# Reshaping an antibody Fv on a helical face of sigma-70 region 2

The target is sigma-70 region 2 from Sphingobacterium nematocida, possibly one domain of a longer protein: MIVKTNMPTTIDTYWDKFLNGDKFAFEQIYRSLVPQLYEYGMRHYKDETLVRDAIQDVFVKFWESRAKLKNITSPKHYLLVAMKKRP

The starting antibody Fv, heavy chain then light chain: VH: QVQLQESGPGLVKPSETLSLTCTVSGGSIGFYYLSWIRQPPGKGLEWIGYIFFSAIIAYNPSLKSRVTISVDTAKNQFSLNLNSVTAADTAVYYCARSSIDGGIPPFPASDGPVWGQGTPVTVSS VL: DIVMTQSPLSLPVTPGEPASMSCRSSQSLQYDDDYTLLDWYLQKPGQSPQLLIYLASNRASGVSDRFSGSGSGTNFTLKISRVEAEDVGVYYCMQNYKNPSTFGPGTKVDIK

Backbone model:
């Protein structure tokens, strides 16, 4: 069956645990989102090293800010916006 | 090709601080769990703690009041400080770098765990 | 902390024969229907530990298909289908369910 990454389903599954500091939940969210962030980053930075650094930076901030994120509607869009705001 | 090497004193006096550094060569320390593990003579393995993304830290509760793990990204190194050591802290100390399970493109799946050789530390007067 | 236990603590083996060892956790390591957060490591004599099995049943890269892991909940098994001399060492299970990770006491595998 052809299924594009179903990021809302994975994120919905692990979201509450992620907010509470669950490492495995964070890892699953990270795994589900990295391919799309990588595609976005390569289109805009055109440098794999910069893209890897950008992805790392946004996910570290995502983890650190998790207490403030309980009401966001789309973690994917949040991280894409964070990628765009990087210098 | 990635190599980890522990460095630090092999002998530490009781009540002093044990300080070890792990140098990573041939690879990066970003996006990896950076761990310290120890093994007392003739005994099993004990996780001391890890640091991930240079910010996400967990320590073994039995050591938490005495342990600090830190990262120096400029030197591609991470370190262990263990305060107020006693003879019970005598062990071989390992550093390790491990990936998030399974790897994710573009990050290589073949970046499995890499351990240092281990460095023996004796706490003795 | 989650307490991990292993049996037997010493396992004499004969090359060419199968071997089996157990690991038990003080609480369930079942994260969900798909994931069981248990790993197996082998420490060969004089060497650093190496990962054999992750998530209870997945072989790490480069690990022989003679090794298989199984189990869920609180009970786990590592099997070697045909023991070889290079399999000698101490086998540790480790849980990744709660921080910090904890190891079992190890099963020492020796040639008879």
């Amino acid at each position: 069956m052809i299924v594009k990454t179903n990021m809302p389903t994975t994120i919905d599954t692990y979201w509450d645990k992620f907010l509470n500091g669950d490492k495995f939940a964070f890892e699953q969210i990270y795994r589900s989102l990295v391919p799309q962030l990588y595609e976005y980053g390569m289109r805009h930075y055109k440098d794999e090293t910069l893209v890897r650094d950008a992805i790392q930076d946004v996910f570290v901030k995502f983890w650190e800010s998790r207490a403030k994120l309980k009401n966001i509607t789309s973690p994917k869009h949040y991280l894409l916006v964070a990628m765009k705001k990087r210098p | 090709q990635v190599q980890l090497q522990e460095s630090g004193p092999g002998l530490v006096k009781p009540s002093e601080t044990l300080s070890l550094t792990c140098t990573v060569s041939g690879g990066s320390i970003g996006f990896y769990y950076l761990s310290w593990i120890r093994q007392p003579p003739g005994k099993g393995l004990e996780w001391i703690g890890y640091i991930f993304f240079s910010a996400i830290i967990a320590y073994n509760p039995s050591l938490k009041s005495r342990v600090t793990i830190s990262v120096d990204t400029a030197k591609n190194q991470f370190s262990l400080n263990l305060n107020s050591v006693t003879a019970a802290d005598t062990a071989v100390y390992y550093c390790a770098r491990s990936s998030i399970d399974g790897g994710i493109p573009p990050f290589p799946a073949s970046d499995g765990p890499v351990w240092g050789q281990g460095t023996p530390v004796t706490v003795s007067s | 902390d989650i307490v991990m236990t292993q049996s037997p603590l010493s396992l004499p083996v004969t090359p060419g024969e199968p071997a089996s060892m157990s690991c038990r956790s003080s609480q369930s390591l079942q994260y969900d229907d798909d994931y069981t957060l248990l790993d197996w490591y082998l420490q060969k004599p004089g060497q650093s530990p190496q990962l054999l099995i992750y998530l209870a049943s997945n072989r790490a890269s480069g690990v022989s298909d003679r090794f298989s892991g199984s189990g869920s909940g609180t009970n786990f098994t590592l099997k070697i289908s045909r023991v070889e001399a290079e399999d000698v060492g101490v086998y540790y299970c480790m849980q990744n369910y709660k921080n910090p990770s904890t190891f079992g006491p190890g099963t020492k595998v020796d040639i008879k």

Residues are numbered sequentially along each chain, not by an antibody scheme. In bacteria, this region of sigma factors helps recognize and open promoter DNA. The structures here are computer predictions, and each outcome is a score computed at the predicted interface; nothing has been measured, and whether any of these antibodies really binds is unknown.

The site is mostly helical. Target F24, F26, Y30, F59, V60 and W63 offer greasy, largely aromatic surface, with charge around it from K17, K23, E27, R31 and R52. In the starting model, heavy-chain F31 and F53 cover Y30 and Q56, while heavy-chain Y33 meets K23 and E27. The third heavy-chain loop runs along R31, V34, P35 and Y38. On the light chain, Y31, D32, Y35 and L37 gather around Y14 and F24. This design is the first lead.

## 1. Heavy-chain F31W and F53Q, light-chain Y35M

This round combines three substitutions: heavy-chain F31W and F53Q, and light-chain Y35M. The combination is predicted to bind less tightly than the current lead, which stays in place. In the lead, F31 packs against target Y30, I55 and Q56, F53 covers Y30, Q56, F59 and V60, and Y35 rests on F24 and Q28. The variant's own contacts cannot be read reliably. Glutamine is a poor match for the greasy patch under position 53, which may contribute, but the three changes are not separated.

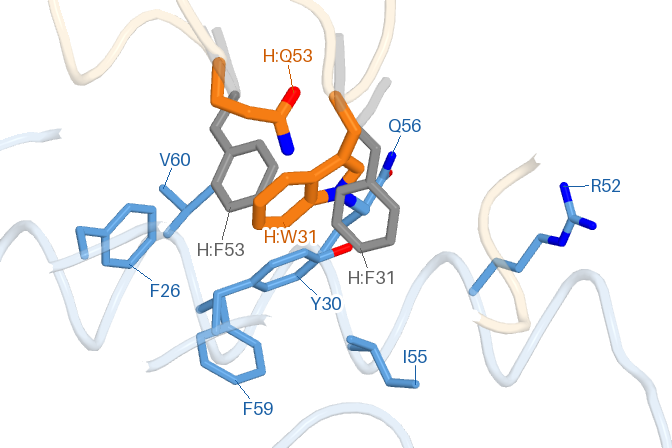
Heavy-chain F31W and F53Q, old side chains in gray and new in orange, with target residues F26, Y30, R52, I55, Q56, F59 and V60 in blue. Dashes in these pictures mark polar contacts in a single prediction; the discussion ignores those that don't recur across predictions.

## 2. Heavy-chain F52P

Heavy-chain F52P is a predicted loss for binding, so the current lead carries on unchanged. F52 sits in the second heavy-chain loop and only grazes target F26. The model of the variant is too uncertain to show what proline does there. Proline removes an aromatic ring and stiffens the backbone, so the harm may come through the loop's shape as much as through lost contact.

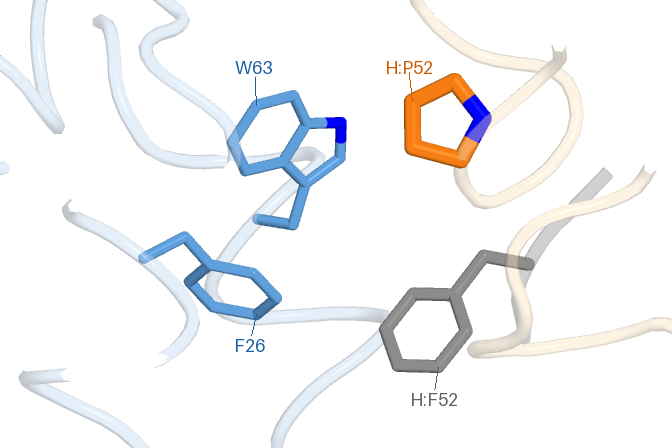
Heavy-chain F52P, with target residues F26 and W63.

## 3. Light-chain L37I

Relative to the current lead, light-chain L37I is expected to leave complex formation with the target unaffected, and it is not carried forward. L37, in the first light-chain loop, packs against target F24. The predicted pose of the variant is not firm enough to confirm that isoleucine does the same. Still, the two side chains are equally greasy and alike in size, which plausibly explains the tie.

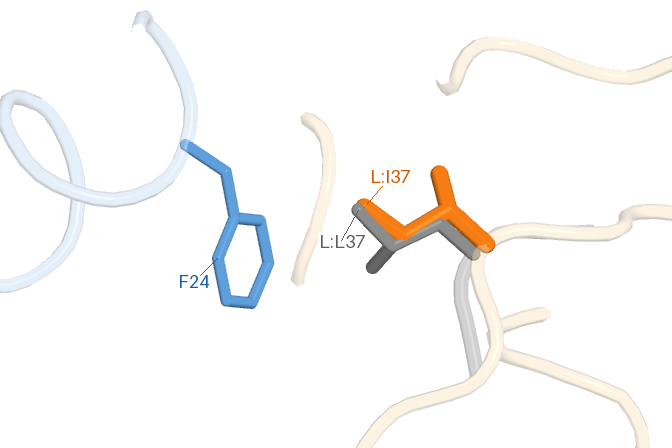
Light-chain L37I beside target residue F24.

## 4. Heavy-chain G102A and I104K, light-chain Y31T

Heavy-chain G102A and I104K are tried together with light-chain Y31T. Scored against the current lead, the trio's predicted binding is judged worse, and the lead is kept. G102 lies close to target R31 with little real contact, I104 packs on R31, V34 and P35, and light-chain Y31 touches Y14, K17, D22 and F24. No dependable new contacts emerge. Lysine at 104 would bring positive charge towards R31, and threonine gives up an aromatic ring; either could hurt, and the round cannot say which does.

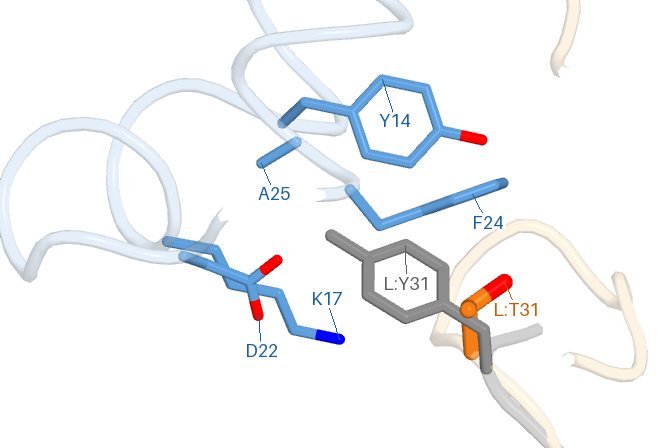
Light-chain Y31T, laid onto the earlier design's pose, with target residues Y14, K17, D22, F24 and A25.

## 5. Heavy-chain P105L and P106Y, light-chain Y31P

Here heavy-chain P105L and P106Y join light-chain Y31P. The variant is likely a looser binder than the current lead, by prediction, and is set aside. P105 brushes target V34, P106 packs on Y38, and light-chain Y31 again spans Y14, K17, D22 and F24. The replacements have no trustworthy placement. Proline cannot supply tyrosine's aromatic ring at light-chain 31, a possible cause, though the two heavy-chain changes remain equally open to blame.

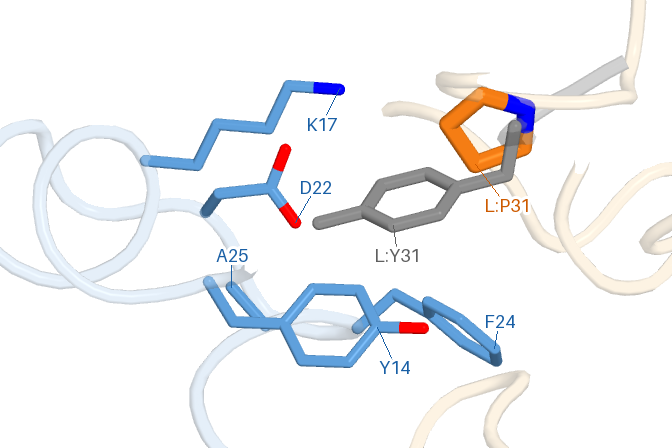
Light-chain Y31P, laid onto the earlier design's pose, with target residues Y14, K17, D22, F24 and A25.

## 6. Heavy-chain I100W and G103L, light-chain D32E

The substitutions are heavy-chain I100W and G103L with light-chain D32E. Together they are a predicted loss for binding, and the current lead stands. I100 packs on target E27, Y30 and R31; G103 has no lasting contact; light-chain D32 hydrogen-bonds to Y14. The variant's interface is unresolved. Tryptophan and leucine both add bulk to the third heavy-chain loop, which may crowd it, while D32E keeps the charge but lengthens the side chain. The shares of the loss are unknown.

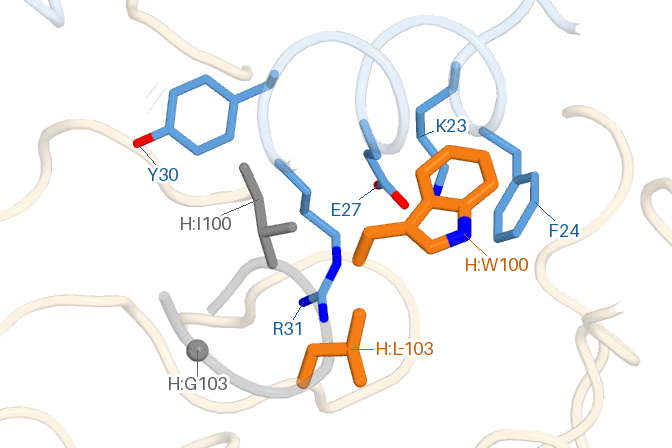
Heavy-chain I100W and G103L, laid onto the earlier design's pose, with target residues K23, F24, E27, Y30 and R31.

## 7. Heavy-chain D101G

Heavy-chain D101G seems, in the prediction, neither to favor nor to disfavor complex formation relative to the current lead, which is retained. In the lead, the backbone of D101 hydrogen-bonds to target R31. In the variant, the backbone of G101 bonds to E27 instead, and neighboring I100 loses its packing on Y30. The original bond does not depend on the aspartate side chain, which may be why losing that side chain costs so little here.

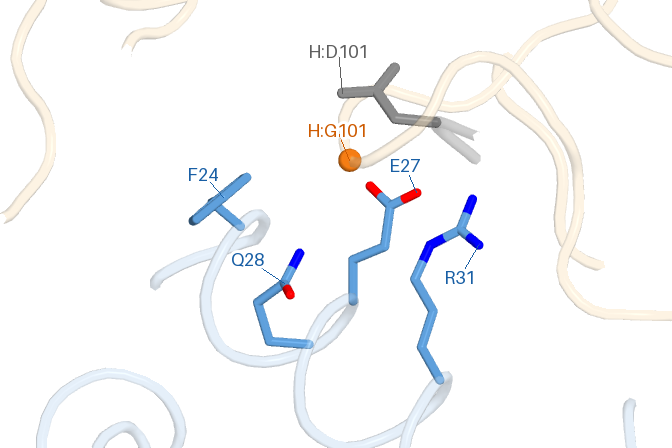
Heavy-chain D101G, with target residues F24, E27, Q28 and R31.

## 8. Heavy-chain Y33F, L34W and D101G

D101G returns alongside two other heavy-chain substitutions, Y33F and L34W. Set against the current lead, this variant is scored as the worse predicted binder, and it goes no further. Y33 packs on target K23 and E27 and hydrogen-bonds to E27, whereas L34 has no steady contact with the target. The new arrangement is unclear. D101G alone was neutral, so suspicion shifts to Y33F, L34W or the combination. Tryptophan is much larger than leucine and might disturb the loop from within, but that is only an inference.

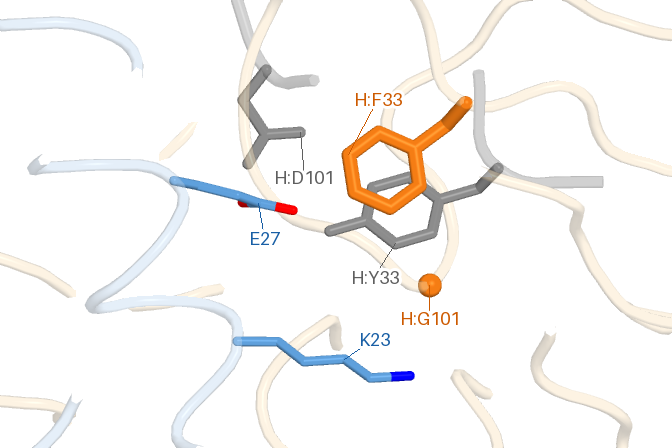
Heavy-chain Y33F and D101G, with target residues K23 and E27.

## 9. Heavy-chain P106R

With heavy-chain P106R, the binder is likely on par with the current lead, according to the prediction, and the lead remains as it was. P106 packs on target Y38. Arginine makes only glancing contact with Y38 and E48, and nearby I104 loses its packing on R31. Arginine's positive charge near E48 may offset some of the lost packing, though contacts this light do not settle the matter.

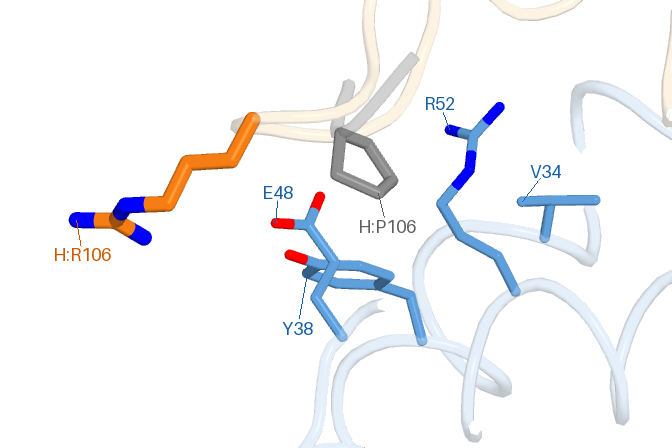
Heavy-chain P106R, with target residues V34, Y38, E48 and R52.

## 10. Light-chain L37S

Light-chain L37S is a loss for binding in the prediction, and the current lead is unchanged. This is the position where isoleucine was neutral. Leucine packs on target F24; the serine model gives no reliable contact. Serine is small and polar, so it probably cannot replace the greasy surface that leucine and isoleucine both offer to F24.

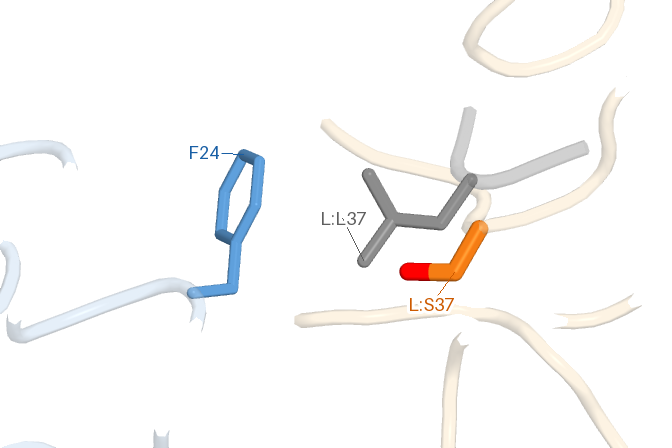
Light-chain L37S beside target residue F24.

## 11. Heavy-chain F53L, light-chain Y35N and N99D

This round pairs heavy-chain F53L with light-chain Y35N and N99D. Relative to the current lead, the trio seems to favor complex formation with the target, as modelled, and it becomes the new lead. L53 trades packing on Y30, Q56, F59 and V60 for packing on W63. N35 keeps contact with F24 and adds a hydrogen bond to Y14. D99, where asparagine had no steady contact, forms a salt bridge with K23. That pairing of opposite charges is an attractive explanation, but the gain belongs to the three together.

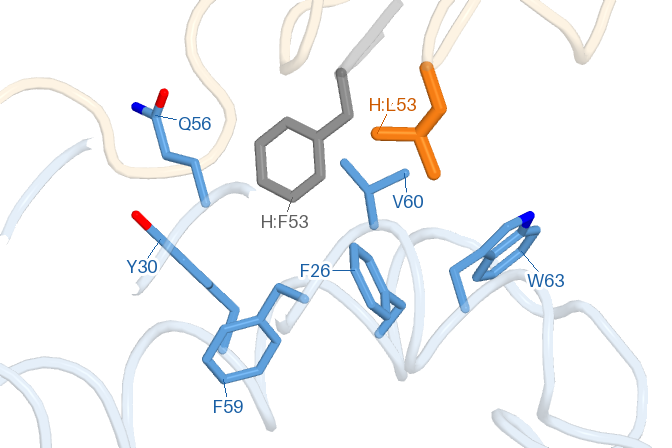
Heavy-chain F53L, with target residues F26, Y30, Q56, F59, V60 and W63.

## 12. Heavy-chain F31V, light-chain N35P and L55R

Heavy-chain F31V is combined with light-chain N35P and L55R. Scored against the current lead, the variant's predicted binding comes out worse, so all three are dropped. F31 now reaches target F26, Y30, Q56, F59 and V60; valine keeps Y30 and Q56 and picks up R52. P35 loses the hydrogen bond to Y14 and the packing on F24, and R55 also gives up F24. The whole pose shifts, and heavy-chain Y33 and Y50 move off K23. Less greasy contact is a likely factor, without showing which change starts the shift.

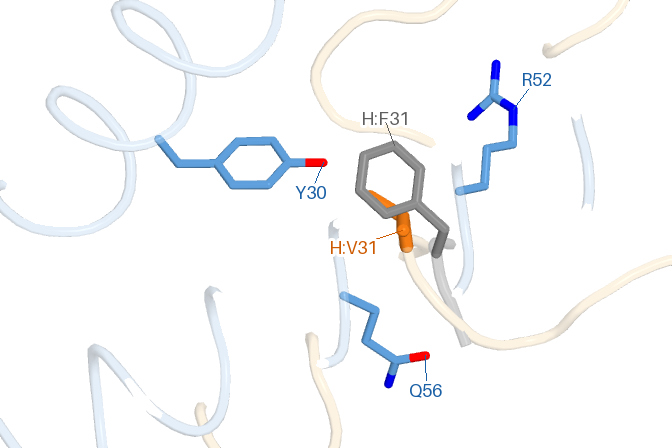
Heavy-chain F31V, the old binder laid onto the new pose, with target residues Y30, R52 and Q56.

## 13. Heavy-chain S28V

Heavy-chain S28V is likely to leave the binder on par with the current lead, by prediction, and the lead is kept. S28 has no steady target contact, and valine merely skims R52. Elsewhere, heavy-chain D101 gains a salt bridge with R31, yet the score hardly responds. Position 28 probably lies too far out for a small greasy side chain to matter.

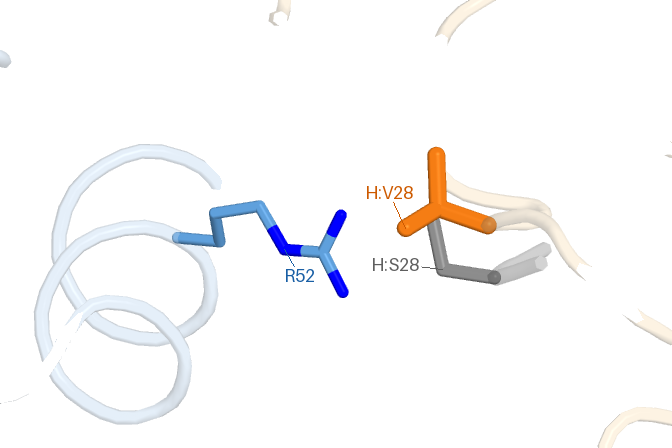
Heavy-chain S28V, the old binder laid onto the new pose, with target residue R52.

## 14. Heavy-chain F31I and Y50W, light-chain Y31F

Heavy-chain F31I and Y50W are made with light-chain Y31F. The set is a large predicted loss for binding, and the current lead holds. F31 is the broad aromatic contact described above, Y50 packs on and hydrogen-bonds to target K23, and light-chain Y31 packs on Y14, K17, D22 and F24 while hydrogen-bonding to D22. The variant's contacts are not dependable. Phenylalanine keeps the ring at light-chain 31 but lacks the hydroxyl, so a lost polar contact with D22 may contribute, alongside two other unseparated changes.

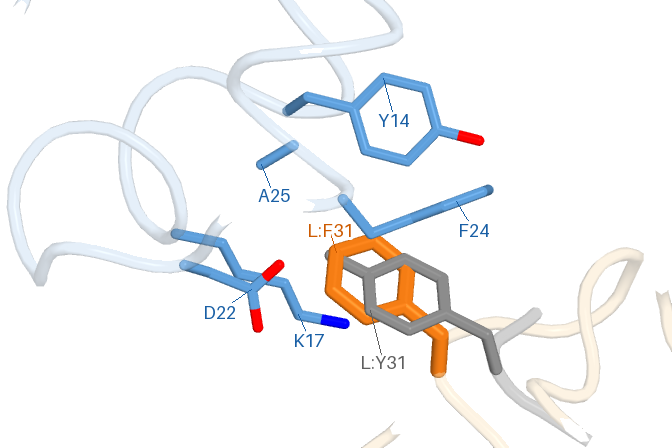
Light-chain Y31F, with target residues Y14, K17, D22, F24 and A25.

## 15. Heavy-chain L53K and P106V, light-chain Y31N

The substitutions are heavy-chain L53K and P106V plus light-chain Y31N. Relative to the current lead, they seem to disfavor complex formation strongly in the prediction, and none is kept. L53 packs on target W63, P106 on Y38, and light-chain Y31 holds its cluster around F24 and D22. Nothing firm can be read from the new pose. Lysine puts a charge where a greasy side chain met W63, and asparagine lacks tyrosine's ring; both are plausible costs, not isolated ones.

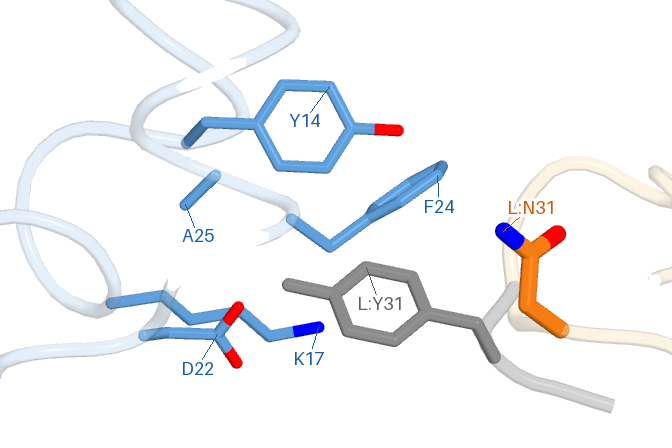
Light-chain Y31N, with target residues Y14, K17, D22, F24 and A25.

## 16. Heavy-chain Y32F and L53N, light-chain D99S

Heavy-chain Y32F and L53N are tested with light-chain D99S. Judged against the current lead, the variant is predicted to bind worse, and the lead survives. Y32 had only a slight touch on target R52, which phenylalanine loses. N53 swaps W63 for V60, and S99 has no steady contact where D99 bridged K23. Losing that charge pair is a reasonable suspect, though the polar asparagine may matter too.

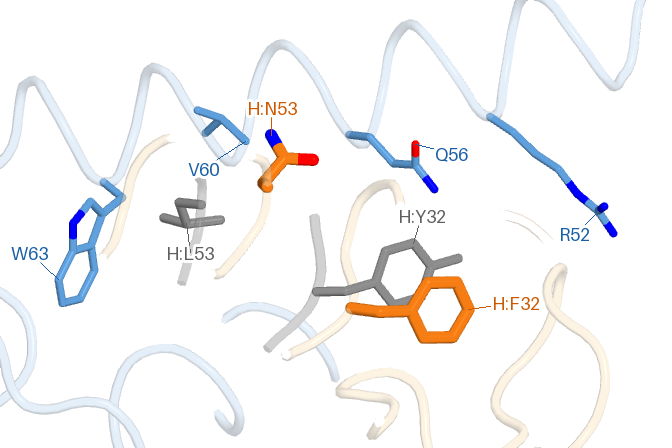
Heavy-chain L53N and Y32F, with target residues R52, Q56, V60 and W63.

## 17. Heavy-chain Y33F

Heavy-chain Y33F, now on its own, makes the binder likely much tighter than the current lead, by prediction, and it becomes the new lead. Y33 packs on target K23 and hydrogen-bonds to E27; phenylalanine keeps the packing and loses the bond. Heavy-chain I56 gains packing on F26, and D101 gains a hydrogen bond to Q28 while sitting uncomfortably near the like charge of E27. The hydroxyl may cost more to bury than its bond returns, but these contacts do not fully explain so large a gain. The same substitution sat in a losing trio earlier, with different partners and an older lead.

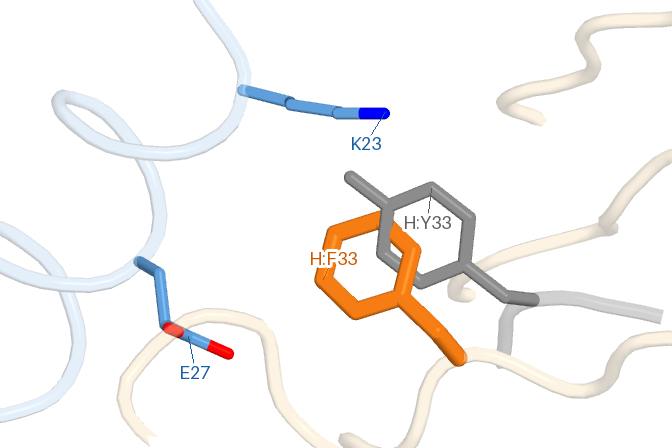
Heavy-chain Y33F, with target residues K23 and E27.

## The final design

The last lead is the overall best, predicted to be far better than the start, with moderate confidence in its interface. It carries heavy-chain Y33F and F53L and light-chain Y35N and N99D: VH: QVQLQESGPGLVKPSETLSLTCTVSGGSIGFYFLSWIRQPPGKGLEWIGYIFLSAIIAYNPSLKSRVTISVDTAKNQFSLNLNSVTAADTAVYYCARSSIDGGIPPFPASDGPVWGQGTPVTVSS VL: DIVMTQSPLSLPVTPGEPASMSCRSSQSLQYDDDNTLLDWYLQKPGQSPQLLIYLASNRASGVSDRFSGSGSGTNFTLKISRVEAEDVGVYYCMQNYKDPSTFGPGTKVDIK

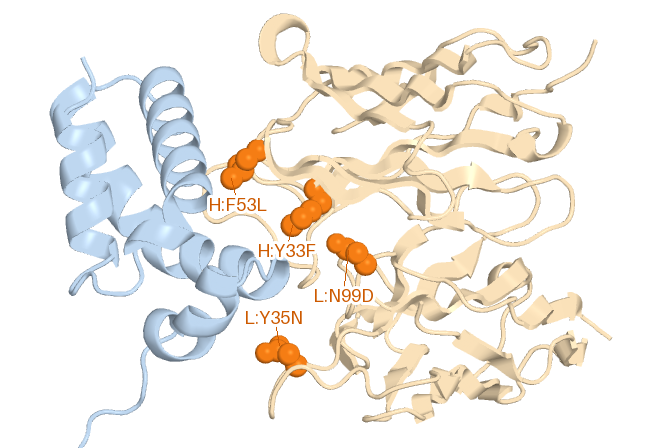
The whole final complex, target in pale blue and binder in pale orange, with the side chains that differ from the start as orange spheres.

## What this target wants from a binder

The predictions favor a greasy heavy-chain center with polar and charged contacts at its edge. Heavy-chain 31 is best left as phenylalanine, which packs on Y30, I55, Q56 and F59; tryptophan, valine and isoleucine all appear in losing sets, though never alone. Phenylalanine also suits 52, where proline alone loses, and 33, where it is the clearest single gain. At 53, leucine belongs to the winning trio, while glutamine, lysine and asparagine occur only in losing ones.

On the light chain, tyrosine at 31 looks worth protecting: it packs around F24 and bonds to D22, and threonine, proline, phenylalanine and asparagine all sit in losing combinations. Position 37 needs a greasy side chain against F24, since isoleucine ties and serine loses. Asparagine at 35 and an acid at 99, facing Y14 and K23 respectively, are favored with less certainty because they arrived together.

Some positions are forgiving. Heavy-chain 28 accepts valine, 101 accepted glycine in the starting design, and 106 accepted arginine there. What the predictions advise against is polar or charged side chains in the greasy center, proline in the contact loops at heavy-chain 52, and, more tentatively, extra bulk in the third heavy-chain loop.